The target is a bacterial thioesterase, possibly a single domain of a larger protein. Its binding site centres on a β-strand, flanked by hydrophobic side chains and several basic residues.

Target sequence: MDGPVMDLSSAPLTGWTGEVIPDWLDEFGHVNIAHYLTICDQANWAVWNALNAPETRMEDRGGQEYVIVENHVCYLDELRGGERVTVTTQLLAHDAKRMILFHEVWTGAGARAATNEAKFLAFDLEARRAATWRPRVAAALDSLAAAHAGLPRPAEAGRGVALSRRR

Starting minibinder, 78 residues: GKKVYVYYQVFDPYNGSYNPEAKEKFEEKMEKFQKKLEKYNESQDEKDLEDAMDALQDAKDFAEENEVLYYIVLQYVP

Predicted structure:
Amino acid sequence: MDGPVMDLSSAPLTGWTGEVIPDWLDEFGHVNIAHYLTICDQANWAVWNALNAPETRMEDRGGQEYVIVENHVCYLDELRGGERVTVTTQLLAHDAKRMILFHEVWTGAGARAATNEAKFLAFDLEARRAATWRPRVAAALDSLAAAHAGLPRPAEAGRGVALSRRR
Amino acid sequence: GKKVYVYYQVFDPYNGSYNPEAKEKFEEKMEKFQKKLEKYNESQDEKDLEDAMDALQDAKDFAEENEVLYYIVLQYVP
Repeated sequence: MDGPVMDLSSAPLTGWTGEVIPDWLDEFGHVNIAHYLTICDQANWAVWNALNAPETRMEDRGGQEYVIVENHVCYLDELRGGERVTVTTQLLAHDAKRMILFHEVWTGAGARAATNEAKFLAFDLEARRAATWRPRVAAALDSLAAAHAGLPRPAEAGRGVALSRRR
Repeated sequence: GKKVYVYYQVFDPYNGSYNPEAKEKFEEKMEKFQKKLEKYNESQDEKDLEDAMDALQDAKDFAEENEVLYYIVLQYVP
């Protein structure tokens, strides 16, 4: 939670950068496929903190967090221990209760190792129910959507993840 | 060809506000989806994938209309 809050004006976002750590590796020194989502989750936290800024502490967010309700993952290439990874993130869609983020996991050599299309639901922790985005987050999502409107749609997007069939 | 796998669960962090009949119906629709997905994984026919994804969307639409909270993971594996 410490450190600078991500700037939401970039298109796409750099959701996370870091090195592959040993805890993520299988016995062959490659990232276990389950941990591709762990890597993308680093970007999820960064985006969420930025959407809530300057209210980056849980107690300042009125009991609203997100839950992830859908993940679509395409595994494209292997990641090795110690490798420098960049996660880029774009907002594909949002409504009053949901958002869809699209992550690309990049190797230091500039290849895509995976994609992750994730659908999030606003969630009231105290009431234990789906919620609408509180006003600060809704406004930040509108701004983020505008900043990302010119980005090309990724080829992997829309493979079973959508806000709703009825549009 | 590519295989597609699904993991899902119904999210019930606290019990008591669920409609158990709606949960059961959603699970029946997910079973229909899973069978169609298995057919696609065997045939590799894109029409079978379309049929599976239609069934998945029907299950998700039902869940949204009936307040069944779910978590679904789809994995494309070469």

All structures and binding effects described here are computed, and however plausible, none has been measured.

In the starting model, the binder's second strand pairs with the target strand, with binder Ile72, Leu74 and Tyr76 forming backbone hydrogen bonds along target Val69, Asn71 and Val73. The binder's second helix adds salt bridges to target Glu70, Arg98 and Arg165. Each variant is built on and compared with the baseline, the best design up to that point.

## Variant 1

Gln57Asn, Glu64Ala and Leu74Ile give a far poorer predicted binder. In the baseline, binder helix residues Gln57 and Glu64 respectively rest against target Arg165 and form a salt bridge with target Arg98, while strand residue Leu74 lies against target His72. The variant cannot be placed reliably on the target. Removing the acidic side chain may contribute, but its effect is not isolated.

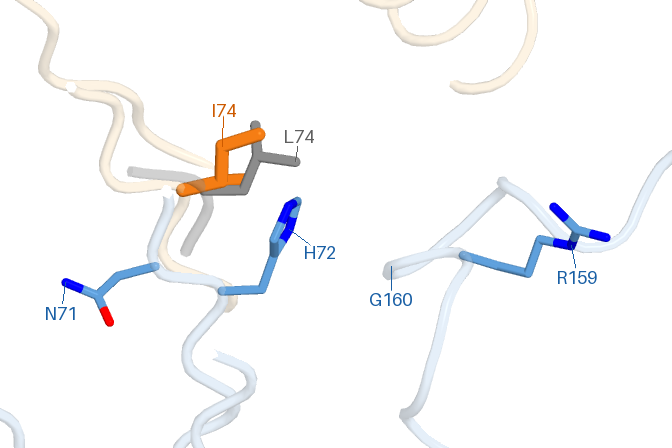
Binder Leu74Ile, with the old side chain in gray, the new one in orange, and target Asn71, His72, Arg159 and Gly160 in blue. Only one of the repeated predictions is pictured each time, with dashes for its possible hydrogen bonds; the text goes by what most predictions agree on, which may be fewer bonds.

## Variant 2

With Tyr14His, Asp61Tyr, Ile72Thr and Leu74Phe, the design is a much poorer predicted binder. Originally, binder loop residue Tyr14 touches target Arg128, and helix residue Asp61 touches target Arg165. The other substitutions make one strand-pairing residue more polar and another bulkier. This could disturb the pairing, although no dependable model of the complex emerges to show it.

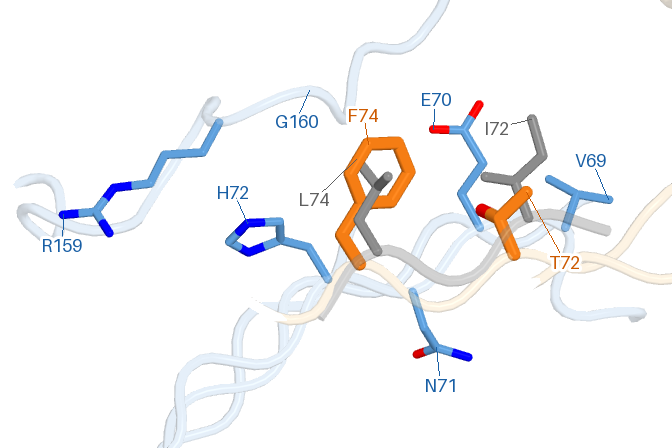
Binder Leu74Phe and Ile72Thr beside target Val69 through His72, Arg159 and Gly160.

## Variant 3

Combining Val4Ile, Glu65Asp and Ile72Phe produces a far poorer predicted binder. Neither Val4, in the binder's first strand, nor Glu65, in its second helix, has a lasting target contact in the baseline. Crowding by an aromatic ring at strand position 72 is therefore plausible, but the new binding geometry is uncertain, and effects on the binder's fold remain possible.

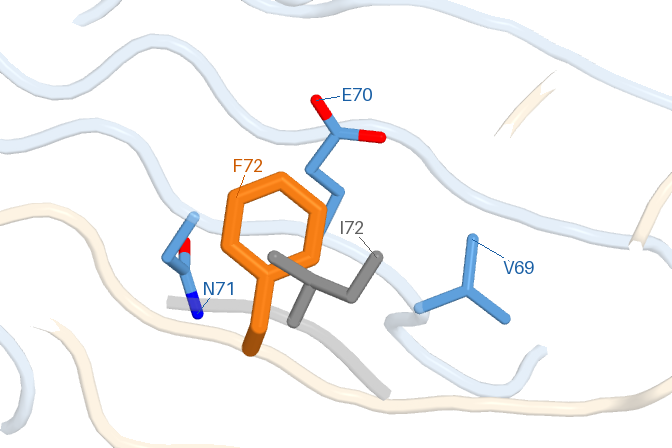
Binder Ile72Phe with target Val69, Glu70 and Asn71.

## Variant 4

The strand substitutions Tyr70Leu and Val73Arg make a much poorer predicted binder. Beforehand, binder Tyr70 lies against and hydrogen-bonds to target Glu70, and binder Val73 touches target Asn71. The new contacts cannot be assigned, but leucine lacks the hydroxyl, and arginine may be too long and polar for the space valine occupies.

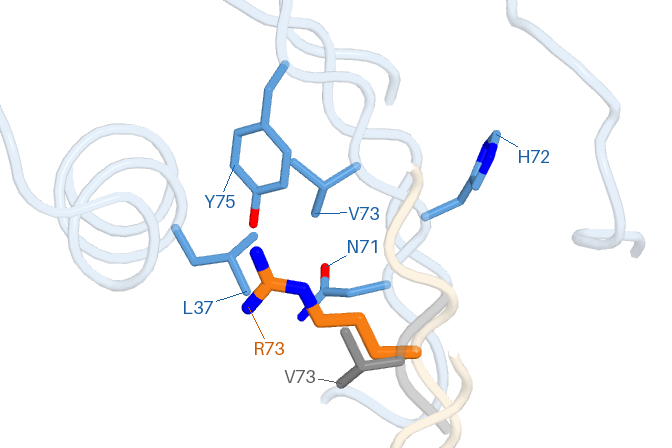
Binder Val73Arg, overlaid on the baseline pose, near target Leu37, Asn71, His72, Val73 and Tyr75.

## Variant 5

The variant carrying Asp58Ala, Lys60Arg, Glu65Arg and Gln75Arg is a far poorer predicted binder. In the baseline, binder Lys60 forms a salt bridge with target Glu70 and a hydrogen bond to the backbone of target Gly160, while binder Gln75 hydrogen-bonds to target Tyr75. Helix residues Asp58 and Glu65 have no persistent target partner. The variant finds no convincing placement, perhaps because its added positive charge suits an arginine-rich site badly.

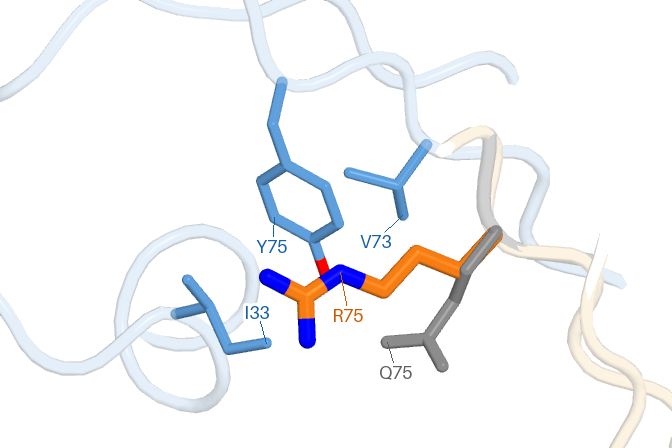
Binder Gln75Arg, superimposed on the baseline pose, with target Ile33, Val73 and Tyr75.

## Variant 6

Asp61Ala and Tyr70Phe together yield a much poorer predicted binder. They remove the binder's carboxylate next to target Arg165 and its hydroxyl next to target Glu70. Either polar loss might matter, but the resulting complex is too uncertain to distinguish them.

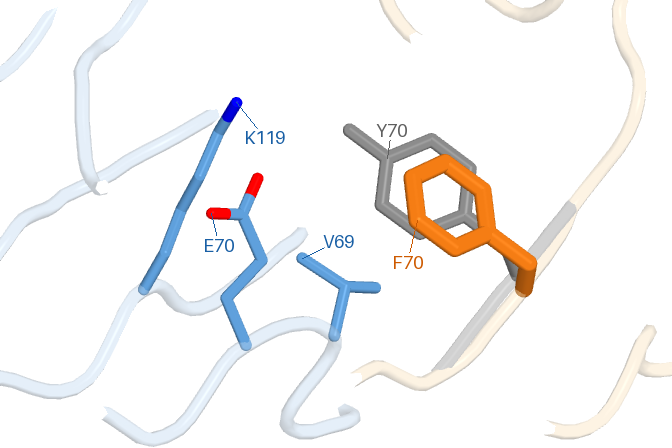
Binder Tyr70Phe, overlaid on the baseline pose, with target Val69, Glu70 and Lys119.

## Variant 7

Introducing Glu65Asp, Leu69Ser, Tyr70Leu and Leu74Tyr results in a far poorer predicted binder. In the baseline, binder loop residue Leu69 makes a hydrophobic contact with target Phe123, which a small, polar serine is unlikely to replace. The binder side chains facing target Glu70 and His72 also change, and without a trustworthy bound structure the cause stays open.

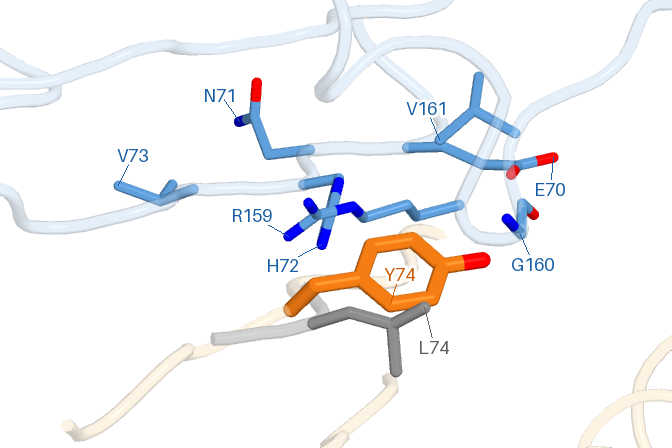
Binder Leu74Tyr, placed on the baseline pose, near target Glu70 through Val73 and Arg159 through Val161.

## Variant 8

Tyr14Phe paired with Leu74Tyr gives a much poorer predicted binder. The binder loses a hydroxyl near target Arg128 and gains a large ring where leucine meets target His72. That ring may fit badly between the target's strand and its neighbouring loop, although the variant has no well-defined binding mode to confirm this.

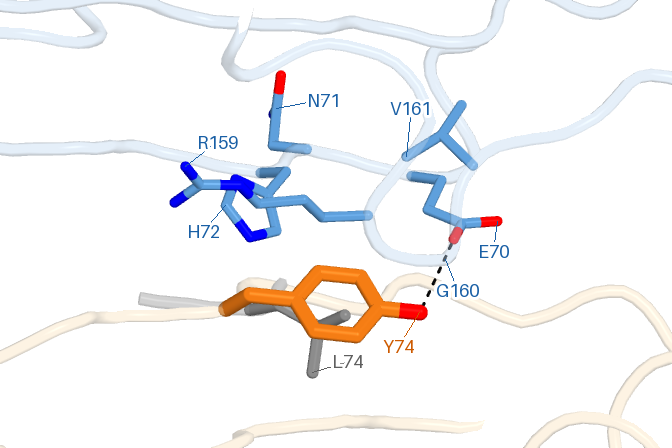
Binder Leu74Tyr with target Glu70 through His72 and Arg159 through Val161.

## Variant 9

After Asp54Pro, Asp58Ser and Ile72Lys, the design is a far poorer predicted binder. Proline removes the salt bridge from binder Asp54 to target Arg165 and may distort the second helix, while lysine puts a charge on the pairing strand. Both explanations are tentative because the complex cannot be modelled reliably. The starting design remains the baseline.

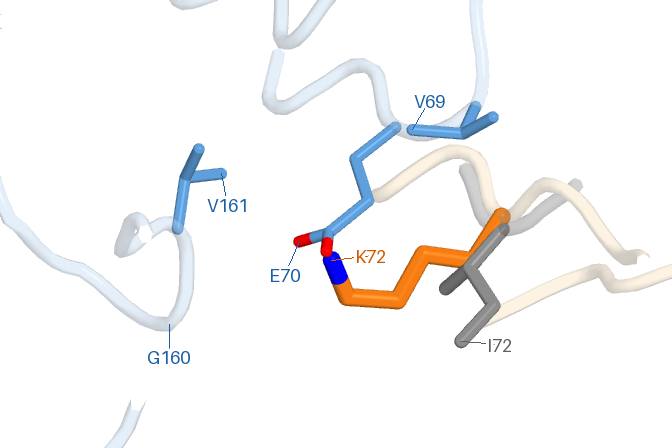
Binder Ile72Lys, overlaid on the baseline pose, with target Val69, Glu70, Gly160 and Val161.

## Variant 10

Gln34Lys and Gln75Asn give a better predicted binder, which becomes the baseline. Position 34, in the binder's first helix, has no stable target contact before or after. On the strand, the shorter Asn75 retains an amide and, like glutamine, lies against and hydrogen-bonds to target Tyr75. These unchanged contacts do not explain the gain.

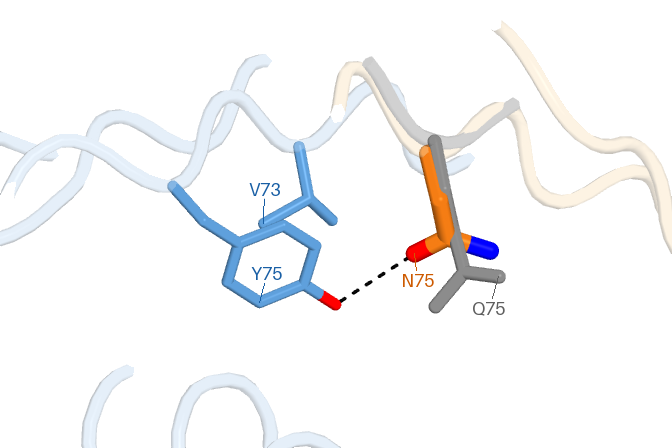
Binder Gln75Asn with target Val73 and Tyr75.

## Variant 11

With Gly16Val, Ser17Pro and Lys47Asp, the design is a better predicted binder, and all three are carried forward. Binder loop residue Val16 now grazes target Arg128, while loop position 17 and helix position 47 remain without lasting contacts. Elsewhere, binder Tyr76 gains a hydrogen bond to target His72, binder Pro13 loosens from target Arg128, and binder Tyr70 loses its contacts with target Glu70. Valine and proline may stiffen the loop, and aspartate may improve the overall charge match, but their contributions cannot be separated.

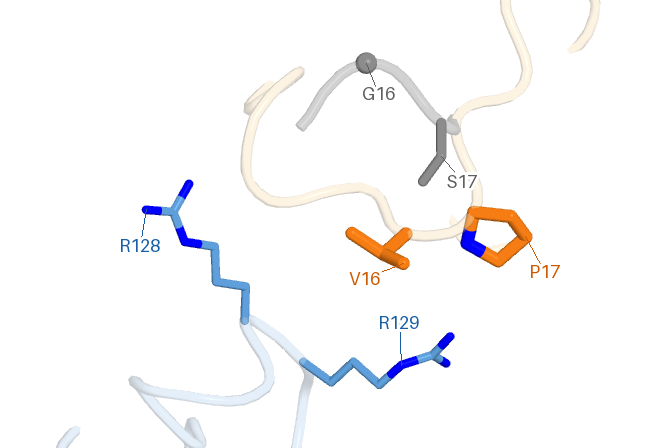
Binder Gly16Val and Ser17Pro near target Arg128 and Arg129, with the old binder laid onto the new pose.

## Variant 12

Pro13Ile, Leu74Met and Pro78Glu make a much poorer predicted binder. Binder Ile13 only brushes target Arg128, as proline does, and Met74 keeps both the backbone pairing and the contact with target His72. At the binder's C-terminus, however, Glu78 loses proline's contact with target Tyr75. Binder Tyr76 also loses its packing against target Val73 and a hydrogen bond to the backbone of target Arg159, suggesting that this end of the strand is less well seated.

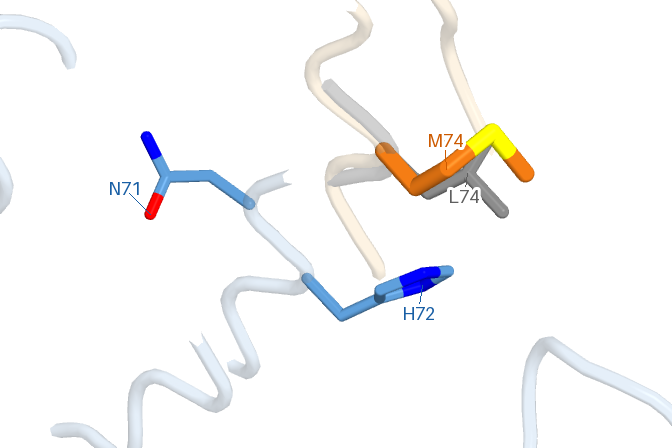
Binder Leu74Met with target Asn71 and His72.

## Variant 13

The combination of Lys2Ser, Phe11Tyr, Glu27Leu and Phe62Leu is a better predicted binder and replaces the baseline. Binder loop residue Tyr11 settles against target Val67, whereas phenylalanine makes no consistent contact. Loop position 2 and helix positions 27 and 62 lack steady target partners in either design. Binder Glu67 gains a salt bridge with target Arg129, and binder Val73 reaches target Leu37, although binder Val77 leaves target Tyr75. The new contacts may account for the gain, but no single substitution can be credited.

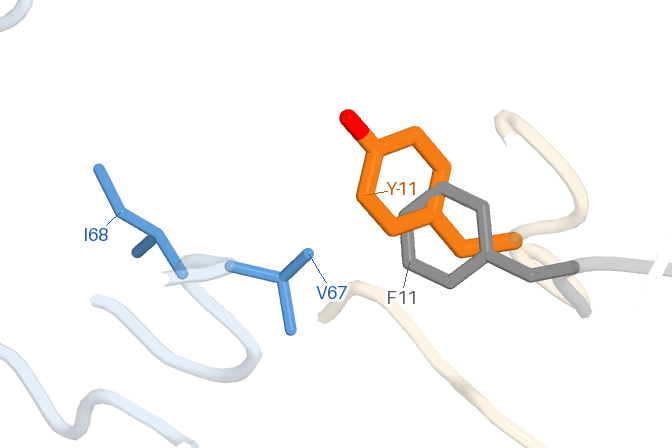
Binder Phe11Tyr with target Val67 and Ile68.

## Variant 14

Tyr11Met and Val73Ile yield a poorer predicted binder. Binder Met11 loses the contact with target Val67, and nearby Tyr14 separates from target Leu125. Binder Ile73 keeps valine's contacts with target Leu37 and Asn71, and binder Tyr70 and Val77 regain target Glu70 and Tyr75, respectively. The lost contacts cluster in the loop, which suggests, without proving, that Tyr11 helps anchor it.

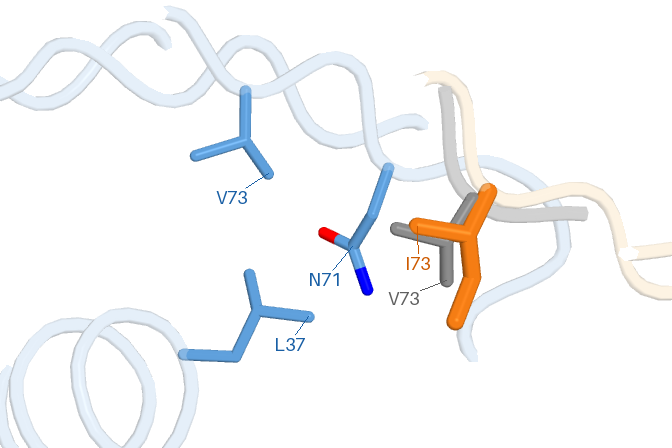
Binder Val73Ile with target Leu37, Asn71 and Val73.

## Variant 15

Adding Tyr14Glu, Met53Gln and Ile72Leu leaves a far poorer predicted binder. In the baseline, binder Tyr14 lies against target Phe123 and Leu125 and makes a backbone hydrogen bond to target Arg128, whereas Glu14 merely skims that arginine. Binder helix position 53 loses a faint contact with target Arg159, while Leu72 preserves the strand pairing and adds contact with target Glu70.

Binder Tyr11 and Tyr70 gain hydrogen bonds, but binder Glu64 loses its salt bridge to target Lys119, and binder Lys60 and Tyr70 lose packing against target Glu70 and Val69, respectively. Replacing a ring with a charge beside a hydrophobic patch is one likely contributor.

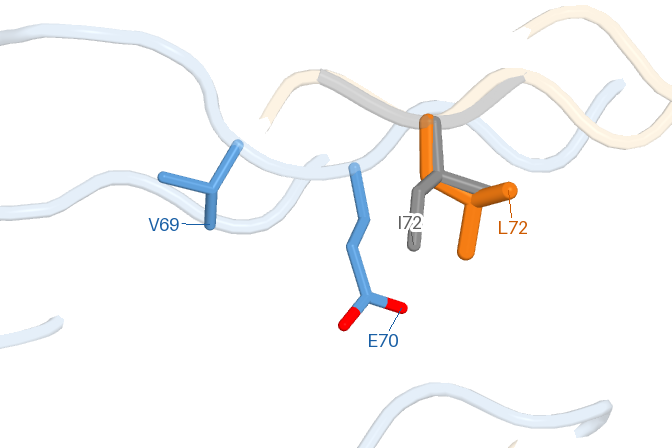
Binder Ile72Leu with target Val69 and Glu70.

## Variant 16

With Tyr71Leu and Tyr76Phe, the design is a much poorer predicted binder. In the baseline strand, binder Tyr71 covers target Ile68 and Val69, and binder Tyr76 nestles among target His72, Val73, Cys74 and Arg159, hydrogen-bonding to the histidine. The variant's placement is unresolved, so the loss of the ring at 71, the hydroxyl at 76, or both may be responsible.

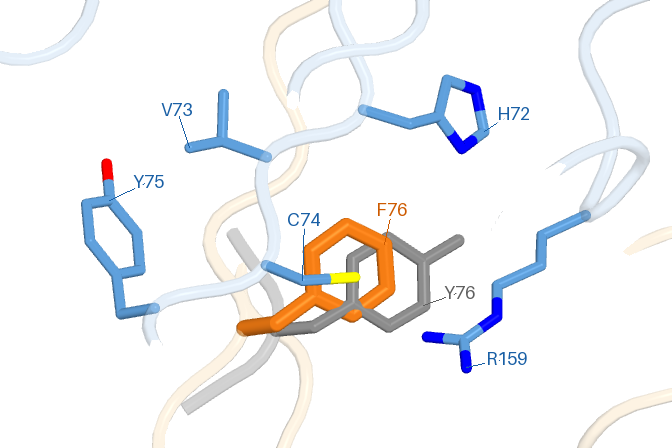
Binder Tyr76Phe, overlaid on the baseline pose, with target His72 through Tyr75 and Arg159.

## Final design

Variant 13 is the best design overall and a far better predicted binder than the start. It carries Lys2Ser, Phe11Tyr, Gly16Val, Ser17Pro, Glu27Leu, Gln34Lys, Lys47Asp, Phe62Leu and Gln75Asn.

Final sequence: GSKVYVYYQVYDPYNVPYNPEAKEKFLEKMEKFKKKLEKYNESQDEDDLEDAMDALQDAKDLAEENEVLYYIVLNYVP

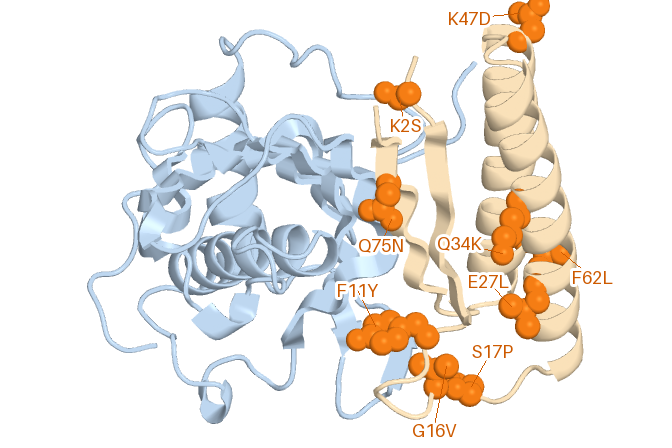
The final complex, with the target in pale blue, the binder in pale orange, and side chains that differ from the start as orange spheres.

## What the predictions favor

Because every variant combines substitutions, preferences at single positions are inferred. The predictions favor a binder strand paired with target Val69 through Tyr75, carrying aliphatic Ile72, Val73 and Leu74 between aromatic Tyr71 and Tyr76. A neutral amide, Asn75, suits the contact with target Tyr75.

Beside the strand, they favor aromatic or aliphatic loop residues over the target's hydrophobic surface: binder Tyr11 on target Val67, and binder Tyr14, Val16 and Leu69 around target Phe123. They also favor complementary charges, with binder Asp58 facing target Arg165, Glu64 facing target Arg98 and Lys119, Glu67 facing target Arg129, and Lys60 facing target Glu70.

The models argue against replacing binder Ile72 or Leu74, since even conservative changes there appear only in far poorer predicted binders. Other binder changes they disfavor include basic residues in the pairing strand, proline in the contacting helix, removal of the acids that meet target arginines, and replacement of the interface tyrosines.